Side-chain changes in a minibinder against a Sphingomonas DUF2541 family protein

The surface this binder covers, on a DUF2541 family protein from Sphingomonas, consists of two short stretches of strand and the loops around them. It carries several arginines, and the 64-residue minibinder lays two helices against it. All structures and binding effects here are computed, not measured.

Target sequence: MQSIALMIGLTMVATAVPAEPQRGRWITLGTATLRLDSSQGIIRVRGTDRYRQVRLCVERRAVRIETARVEFARGTPQVLNVRRTVGAGNCTTAETLRRPNMRTVRLNVGRQNHGARPIVSVQARW

Starting binder: SAFQQAVIDLLDRRRDRLRARIDAAGGAGARRRKDRLDRFFWRLVGRFDDFYNRYLKPVFDALA

Predicted complex (target, then binder):
């Protein structure tokens, strides 16, 4: 009698319903230091994990980001029309990805020819 | 921070308006004038960003 009750109690603990995956943790997938005197930047995305949302984060120096072209393993690229100067330590608004399999983000940025080089990171989350 | 970015956004909108005025005026050299404007604006934004991070951000962080 007591052994059966203990087994039921342990079983209930061991079979706890899996929690829904929590959204919200941003993971850095790639980083590029932009070249001076260039309007272009390329960020190669590491790994094969799948994601739902993307944002761009800026460090070291503010940068004007016009567009970000998200290239997927398959399918048509997605163009993000950022059109905003993003301050160092800040990120763009999160955007929903049309496809989860990012490979490359190509940036069209305002040219800089003076000062520290901006650092741009691609962050994503499910 | 939200304050930092709001200031940058205001400056960014001013830049966009000034570029539109250059385009409306037209003529040869519009591209050069826009490039000069962008360089001036970029220095201005960069100086504000440095000032904010050096002097204002530590104060705001201490109040959090």
């Amino acid at each position: 009698m007591q052994s059966i009750a203990l087994m039921i109690g342990l079983t209930m603990v061991a079979t706890a319903v899996p929690a829904e995956p929590q959204r919200g943790r941003w993971i850095t997938l790639g980083t590029a230091t932009l070249r001076l005197d260039s309007s272009q930047g390329i960020i190669r995305v590491r790994g094969t994990d799948r994601y739902r949302q993307v944002r761009l984060c800026v460090e070291r120096r503010a940068v004007r980001i016009e567009t970000a072209r998200v290239e997927f393993a398959r399918g048509t690229p997605q163009v993000l029309n950022v059109r905003r100067t993003v301050g160092a330590g800040n990120c763009t608004t999160a955007e929903t990805l049309r496809r989860p399999n990012m490979r490359t983000v190509r940036l069209n940025v305002g040219r800089q020819n003076h000062g520290a080089r901006p650092i741009v990171s691609v962050q994503a989350r499910w | 921070s939200a304050f930092q970015q709001a200031v940058i956004d205001l400056l960014d909108r001013r830049r966009d308006r000034l570029r539109a005025r250059i385009d409306a005026a037209g003529g040869a050299g519009a591209r050069r004038r826009k490039d000069r404007l962008d360089r001036f604006f970029w220095r201005l934004v960069g100086r504000f960003d440095d000032f904010y991070n050096r002097y204002l951000k530590p104060v705001f962080d201490a109040l959090a």

On the binder's first helix, Q4 and Q5 hydrogen bond to the target's backbone and its N90, I8 rests on target T85, and D9 and D12 form salt bridges with target R84 and R64, respectively. On the second helix, W42 lies against target T85 and Q112, and D49 hydrogen bonds to the backbone of target A88. Every change below is in the binder, and every residue mentioned with a number of 60 or above is the target's.

Grafting Q5F onto the starting design is predicted to loosen its grip greatly. The glutamine lies against R84 and hydrogen bonds to N90 and the backbone of T85 and G87. Phenylalanine cannot make those bonds, a likely cause, though the mutant has no reliable bound model to inspect.

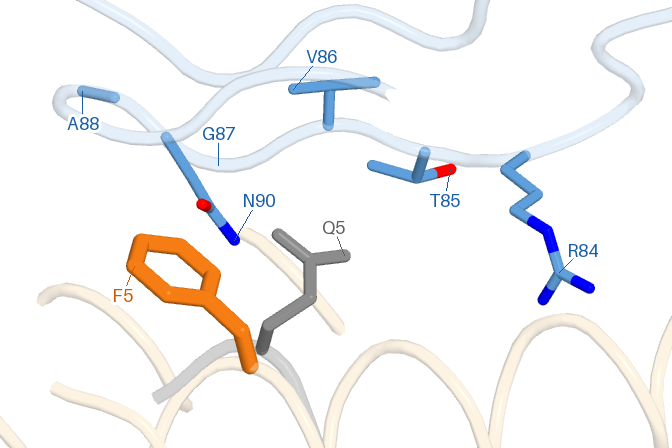
Q5F near target R84, T85, G87 and N90, with the old side chain gray, the new one orange and target residues blue. These views use one predicted model apiece and draw its polar contacts as dashes; the discussion ignores those that don't recur across predictions.

Q5I, when placed in the starting design, shifts predicted binding unfavorably. Again the binder cannot be placed with confidence. Isoleucine is smaller than phenylalanine but also nonpolar, which suggests that the missing amide matters.

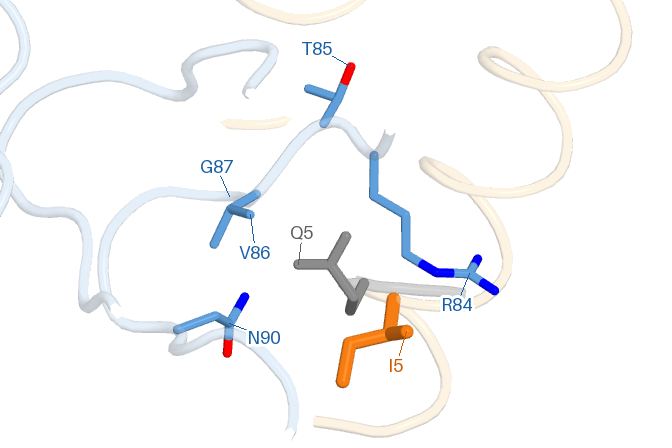
Q5I near target R84, T85, G87 and N90.

Once D49F is in the starting sequence, affinity is expected to be much lower. Aspartate can accept a hydrogen bond from the A88 backbone, and a phenyl ring offers no substitute. That explanation is an inference, since the mutant's bound arrangement is uncertain.

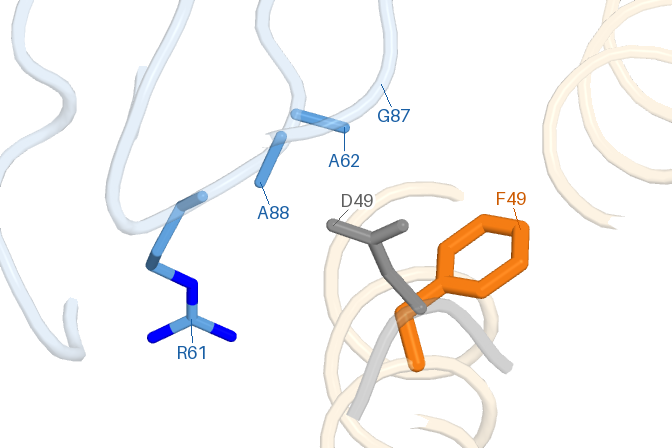
D49F near target R61, A62, G87 and A88.

R39N, compared with the starting design, produces roughly equivalent modelled binding. Both side chains only graze target N113 from the second helix, so there seems to be little at stake. The change is not kept.

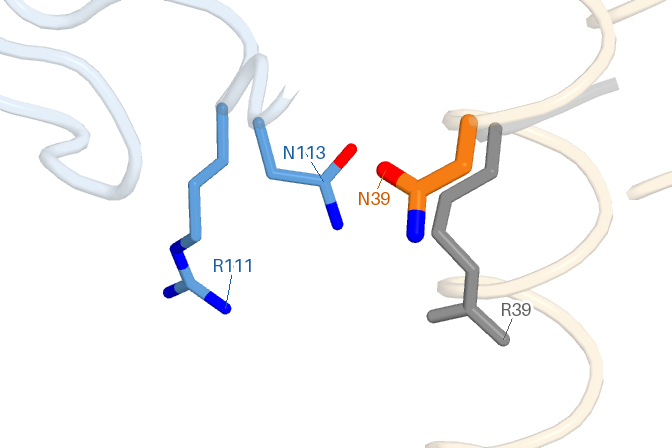
R39N near target R111 and N113.

Grafting F41Q onto the starting design improves its predicted grip. This second-helix phenylalanine only brushes T85, and glutamine makes no lasting target contact. The gains appear elsewhere: binder R15 forms a salt bridge with E66, W42 meets G110, and D49 settles against A62. The benefit may therefore come from how the helices sit. This mutant becomes the best design so far.

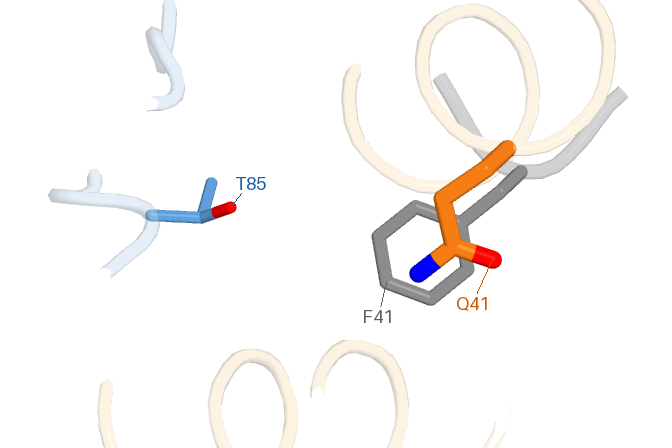
F41Q near target T85.

D12N, when placed in the best design so far, shifts computed binding sharply for the worse. The aspartate pairs with R64, rests on T85 and hydrogen bonds to both its side chain and backbone. Asparagine has nearly the same shape yet yields no dependable complex, pointing to a need for the negative charge.

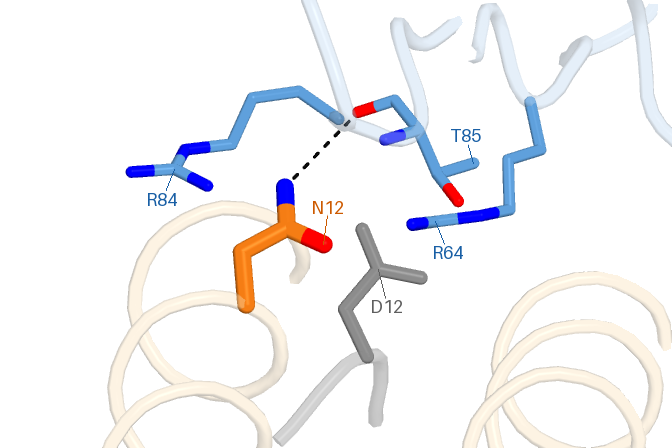
D12N near target R64, R84 and T85.

Once D49T is in the sequence, predicted affinity is far lower. In this background, aspartate bonds to the backbone of both A62 and A88. Threonine hardly reaches A88, and the bridge from binder R15 to E66 also disappears. A short, neutral, branched side chain apparently cannot link the two target loops.

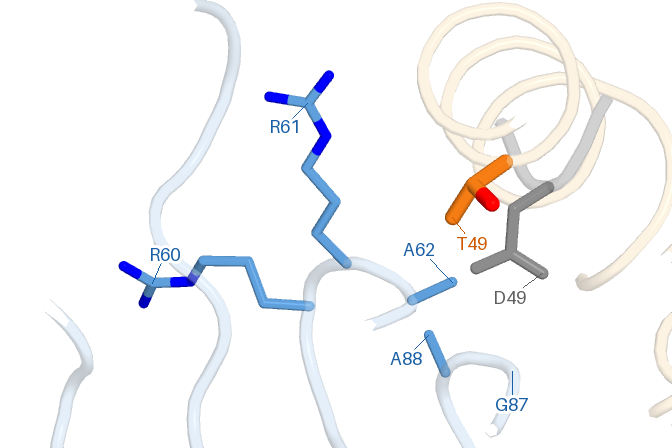
D49T near target A62, G87 and A88.

Compared with the best design so far, Q5R produces looser modelled binding. Arginine only skims N90, giving up the glutamine's hydrogen bonds, and binder S1 loses its backbone bond to N90 too. Polarity alone seems insufficient where an amide can both donate and accept hydrogen bonds.

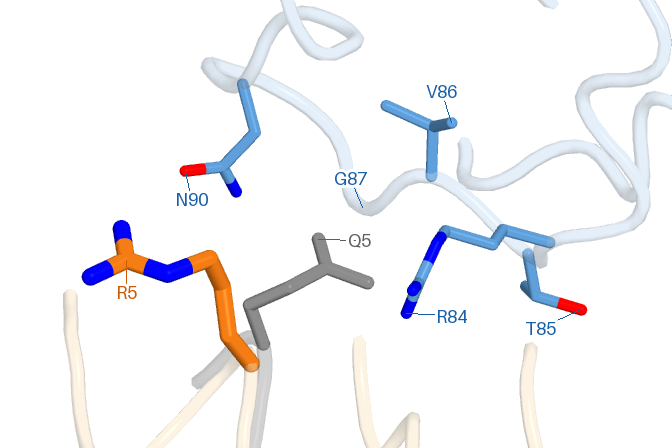
Q5R near target R84, T85, G87 and N90.

Grafting W42L onto the best design so far greatly improves its predicted grip. Leucine keeps the tryptophan's packing against R64, G110 and Q112, although hydrogen bonds to R61 and R111 are lost. Binder D49 gains contact with G87, and binder R39 pairs with target D37 while approaching the like-charged R111. Perhaps the smaller hydrophobic group lets the helix seat better. W42L is carried forward with F41Q.

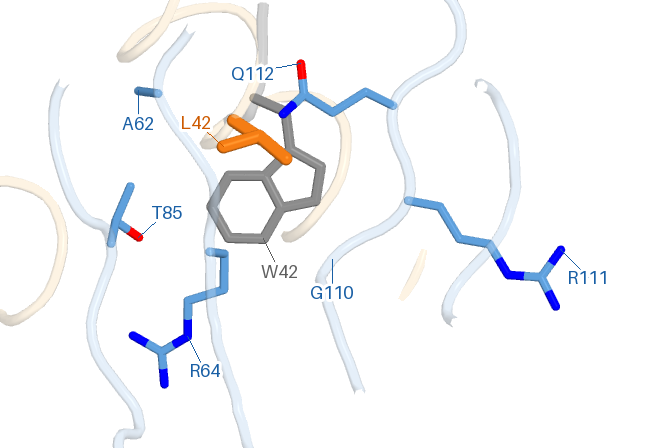
W42L near target R64, G110, R111 and Q112.

D12E, placed in this new best design, shifts predicted binding unfavorably. Glutamate retains the R64 salt bridge and the contacts with the T85 side chain, but loses the bond to its backbone. Binder D50 gains a bridge to R61, while Q5 leaves R84 and binder R39 leaves target D37. Alongside D12N, this suggests that length matters as well as charge.

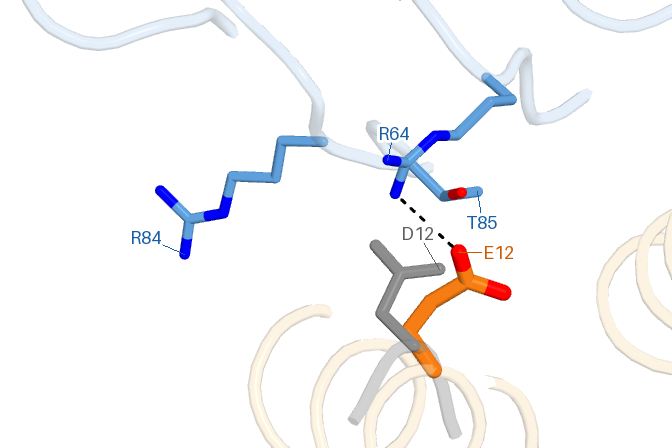
D12E near target R64, R84 and T85.

Once L42S is in the sequence, affinity is expected to be lower. Leucine's packing gives way to glancing contacts with R61, R111 and Q112, and the contacts gained elsewhere with W42L vanish. Serine is probably too small and polar to fill this spot.

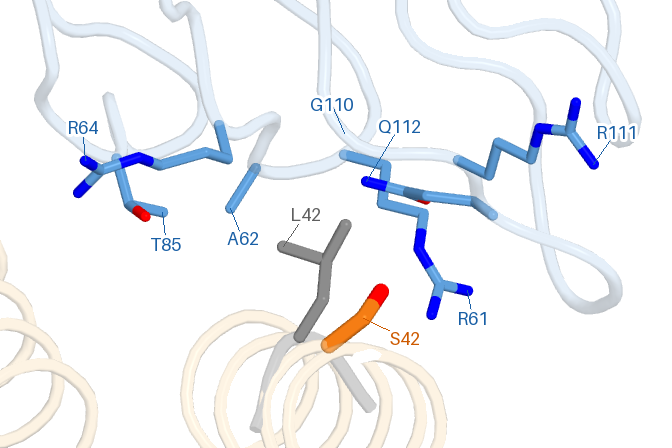
L42S near target R64, G110, R111 and Q112.

R15H produces much looser computed binding than the best design so far. This first-helix arginine sits near the like-charged R64 but reaches E66, whereas histidine holds no target residue steadily. Binder D16 picks up a bridge to R64, which apparently cannot offset losing the E66 pair and the contacts that came with W42L.

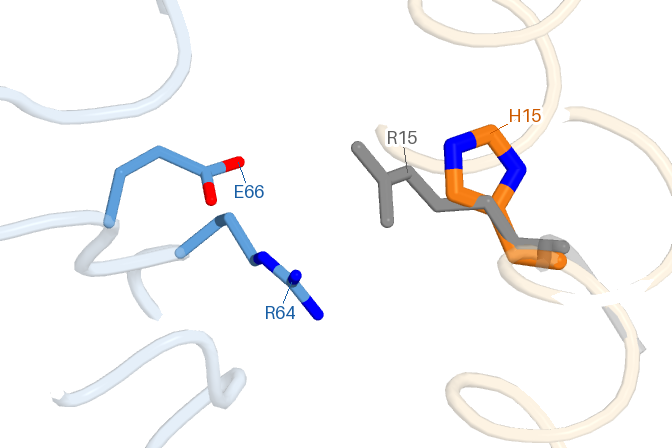
R15H near target R64 and E66.

Grafting G46Q onto the best design so far improves its modelled grip. Glycine scarcely meets R61, while glutamine extends from the second helix to lie against R61 and A62 and hydrogen bond to Q112 and the A62 backbone. Binder V45 now meets T85 and D50 pairs with R61, though L42 leaves G110 and R39 parts from target D37 and R111. Filling a gap with a hydrogen-bonding group plausibly explains the gain, and G46Q is kept.

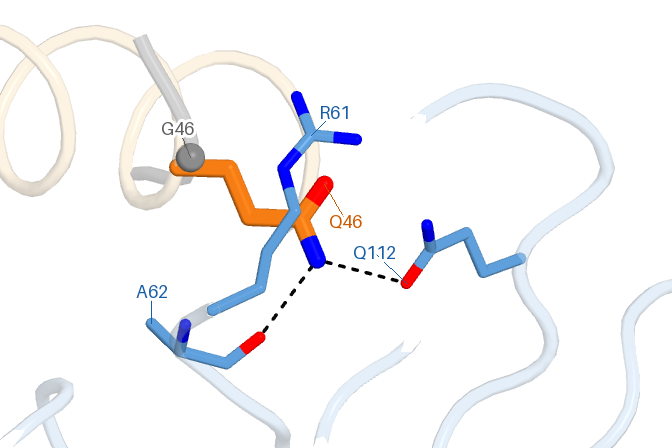
G46Q near target R61, A62 and Q112.

D49N, when placed in that design, moves predicted binding in an unfavorable direction. Asparagine still touches A62 and bonds to the A88 backbone, with some packing moving from G87 to A88. Such similar contacts explain little, but a carboxylate may be the better acceptor on this arginine-rich surface.

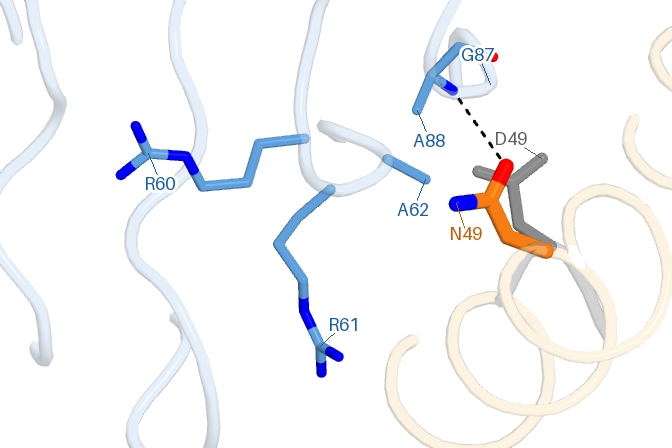
D49N near target R61, A62, G87 and A88.

With D49E in the sequence, computed affinity is lower. Glutamate keeps the charge and bonds to the backbone of A62 and A88, but binder Q46 loses both its bond and its packing at A62. The longer acid seems to compete with its neighbor one helical turn away.

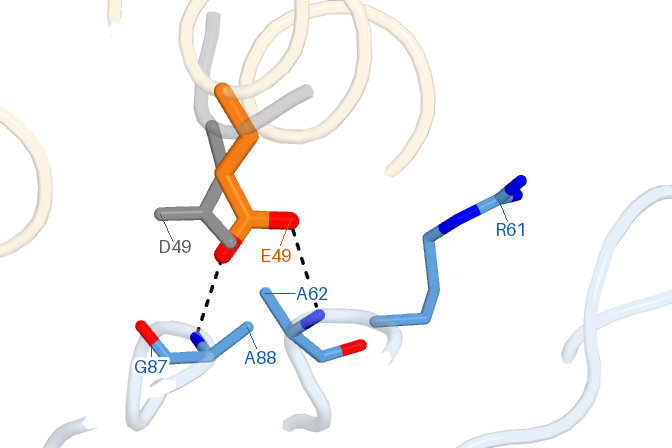
D49E near target R61, A62, G87 and A88.

D50S produces about the same predicted binding as the best design so far. The salt bridge to R61 goes and serine makes no stable contact, but binder Q46 gains a hydrogen bond to R61. Either that compensates or the bridge contributes little. D50 stays.

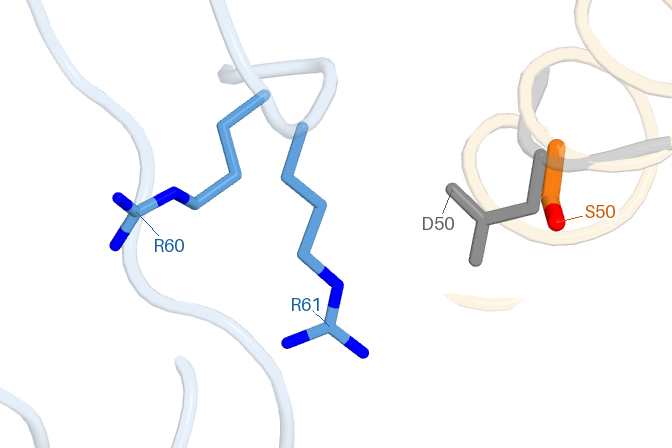
D50S near target R60 and R61.

Grafting L42V onto the best design so far is predicted to loosen its grip severely. Leucine now lightly touches a broad patch including A62, R64, T85 and G110, while valine only grazes R111 and Q112. Binder Q46 loses its hold on A62, and D49 its packing on G87. Valine's shorter reach and weaker preference for helices may both contribute.

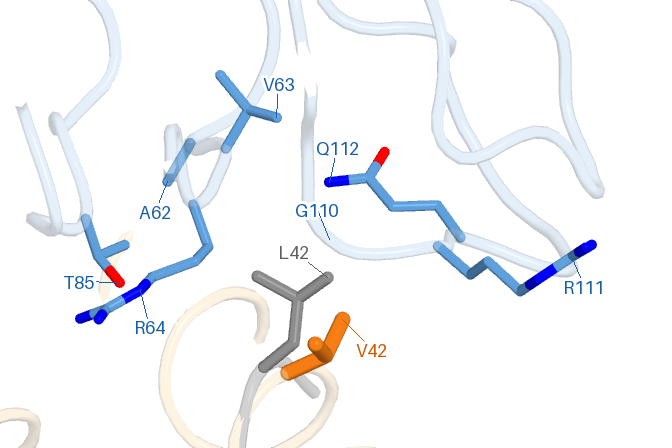
L42V near target A62, R64, T85, G110, R111 and Q112.

The best design overall is F41Q+W42L+G46Q, which has a confidently modelled interface and is predicted to bind far better than the start.

Final sequence: SAFQQAVIDLLDRRRDRLRARIDAAGGAGARRRKDRLDRFQLRLVQRFDDFYNRYLKPVFDALA

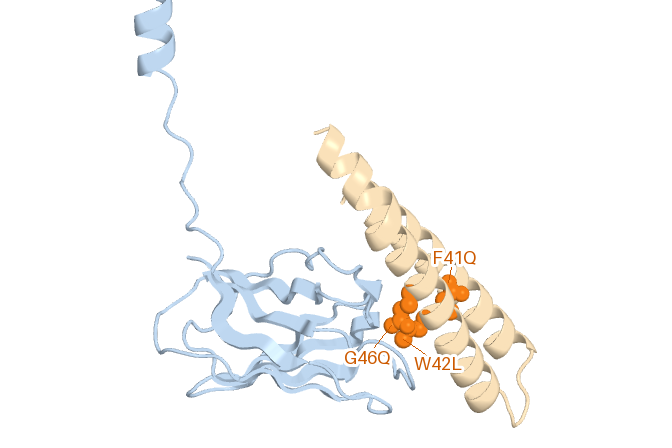
The final complex, with the target pale blue, the binder pale orange and the side chains of F41Q+W42L+G46Q as orange spheres.

For this target, the predictions favor precisely sized polar groups that reach its backbone: glutamine at binder positions 5 and 46, and aspartate at 12 and 49. They disfavor hydrophobic residues or arginine at 5, and either neutralizing or lengthening those two aspartates. Position 15 does better with arginine, which reaches target E66, than with histidine.

Position 42 favors leucine over both bulky tryptophan and the smaller serine and valine, while 41 prefers glutamine to phenylalanine despite making no steady contact. Positions 39 and 50 each tolerate the one neutral polar replacement tried. On this positively charged surface, the acids that appear most worth keeping are those that also hydrogen bond to the target's backbone.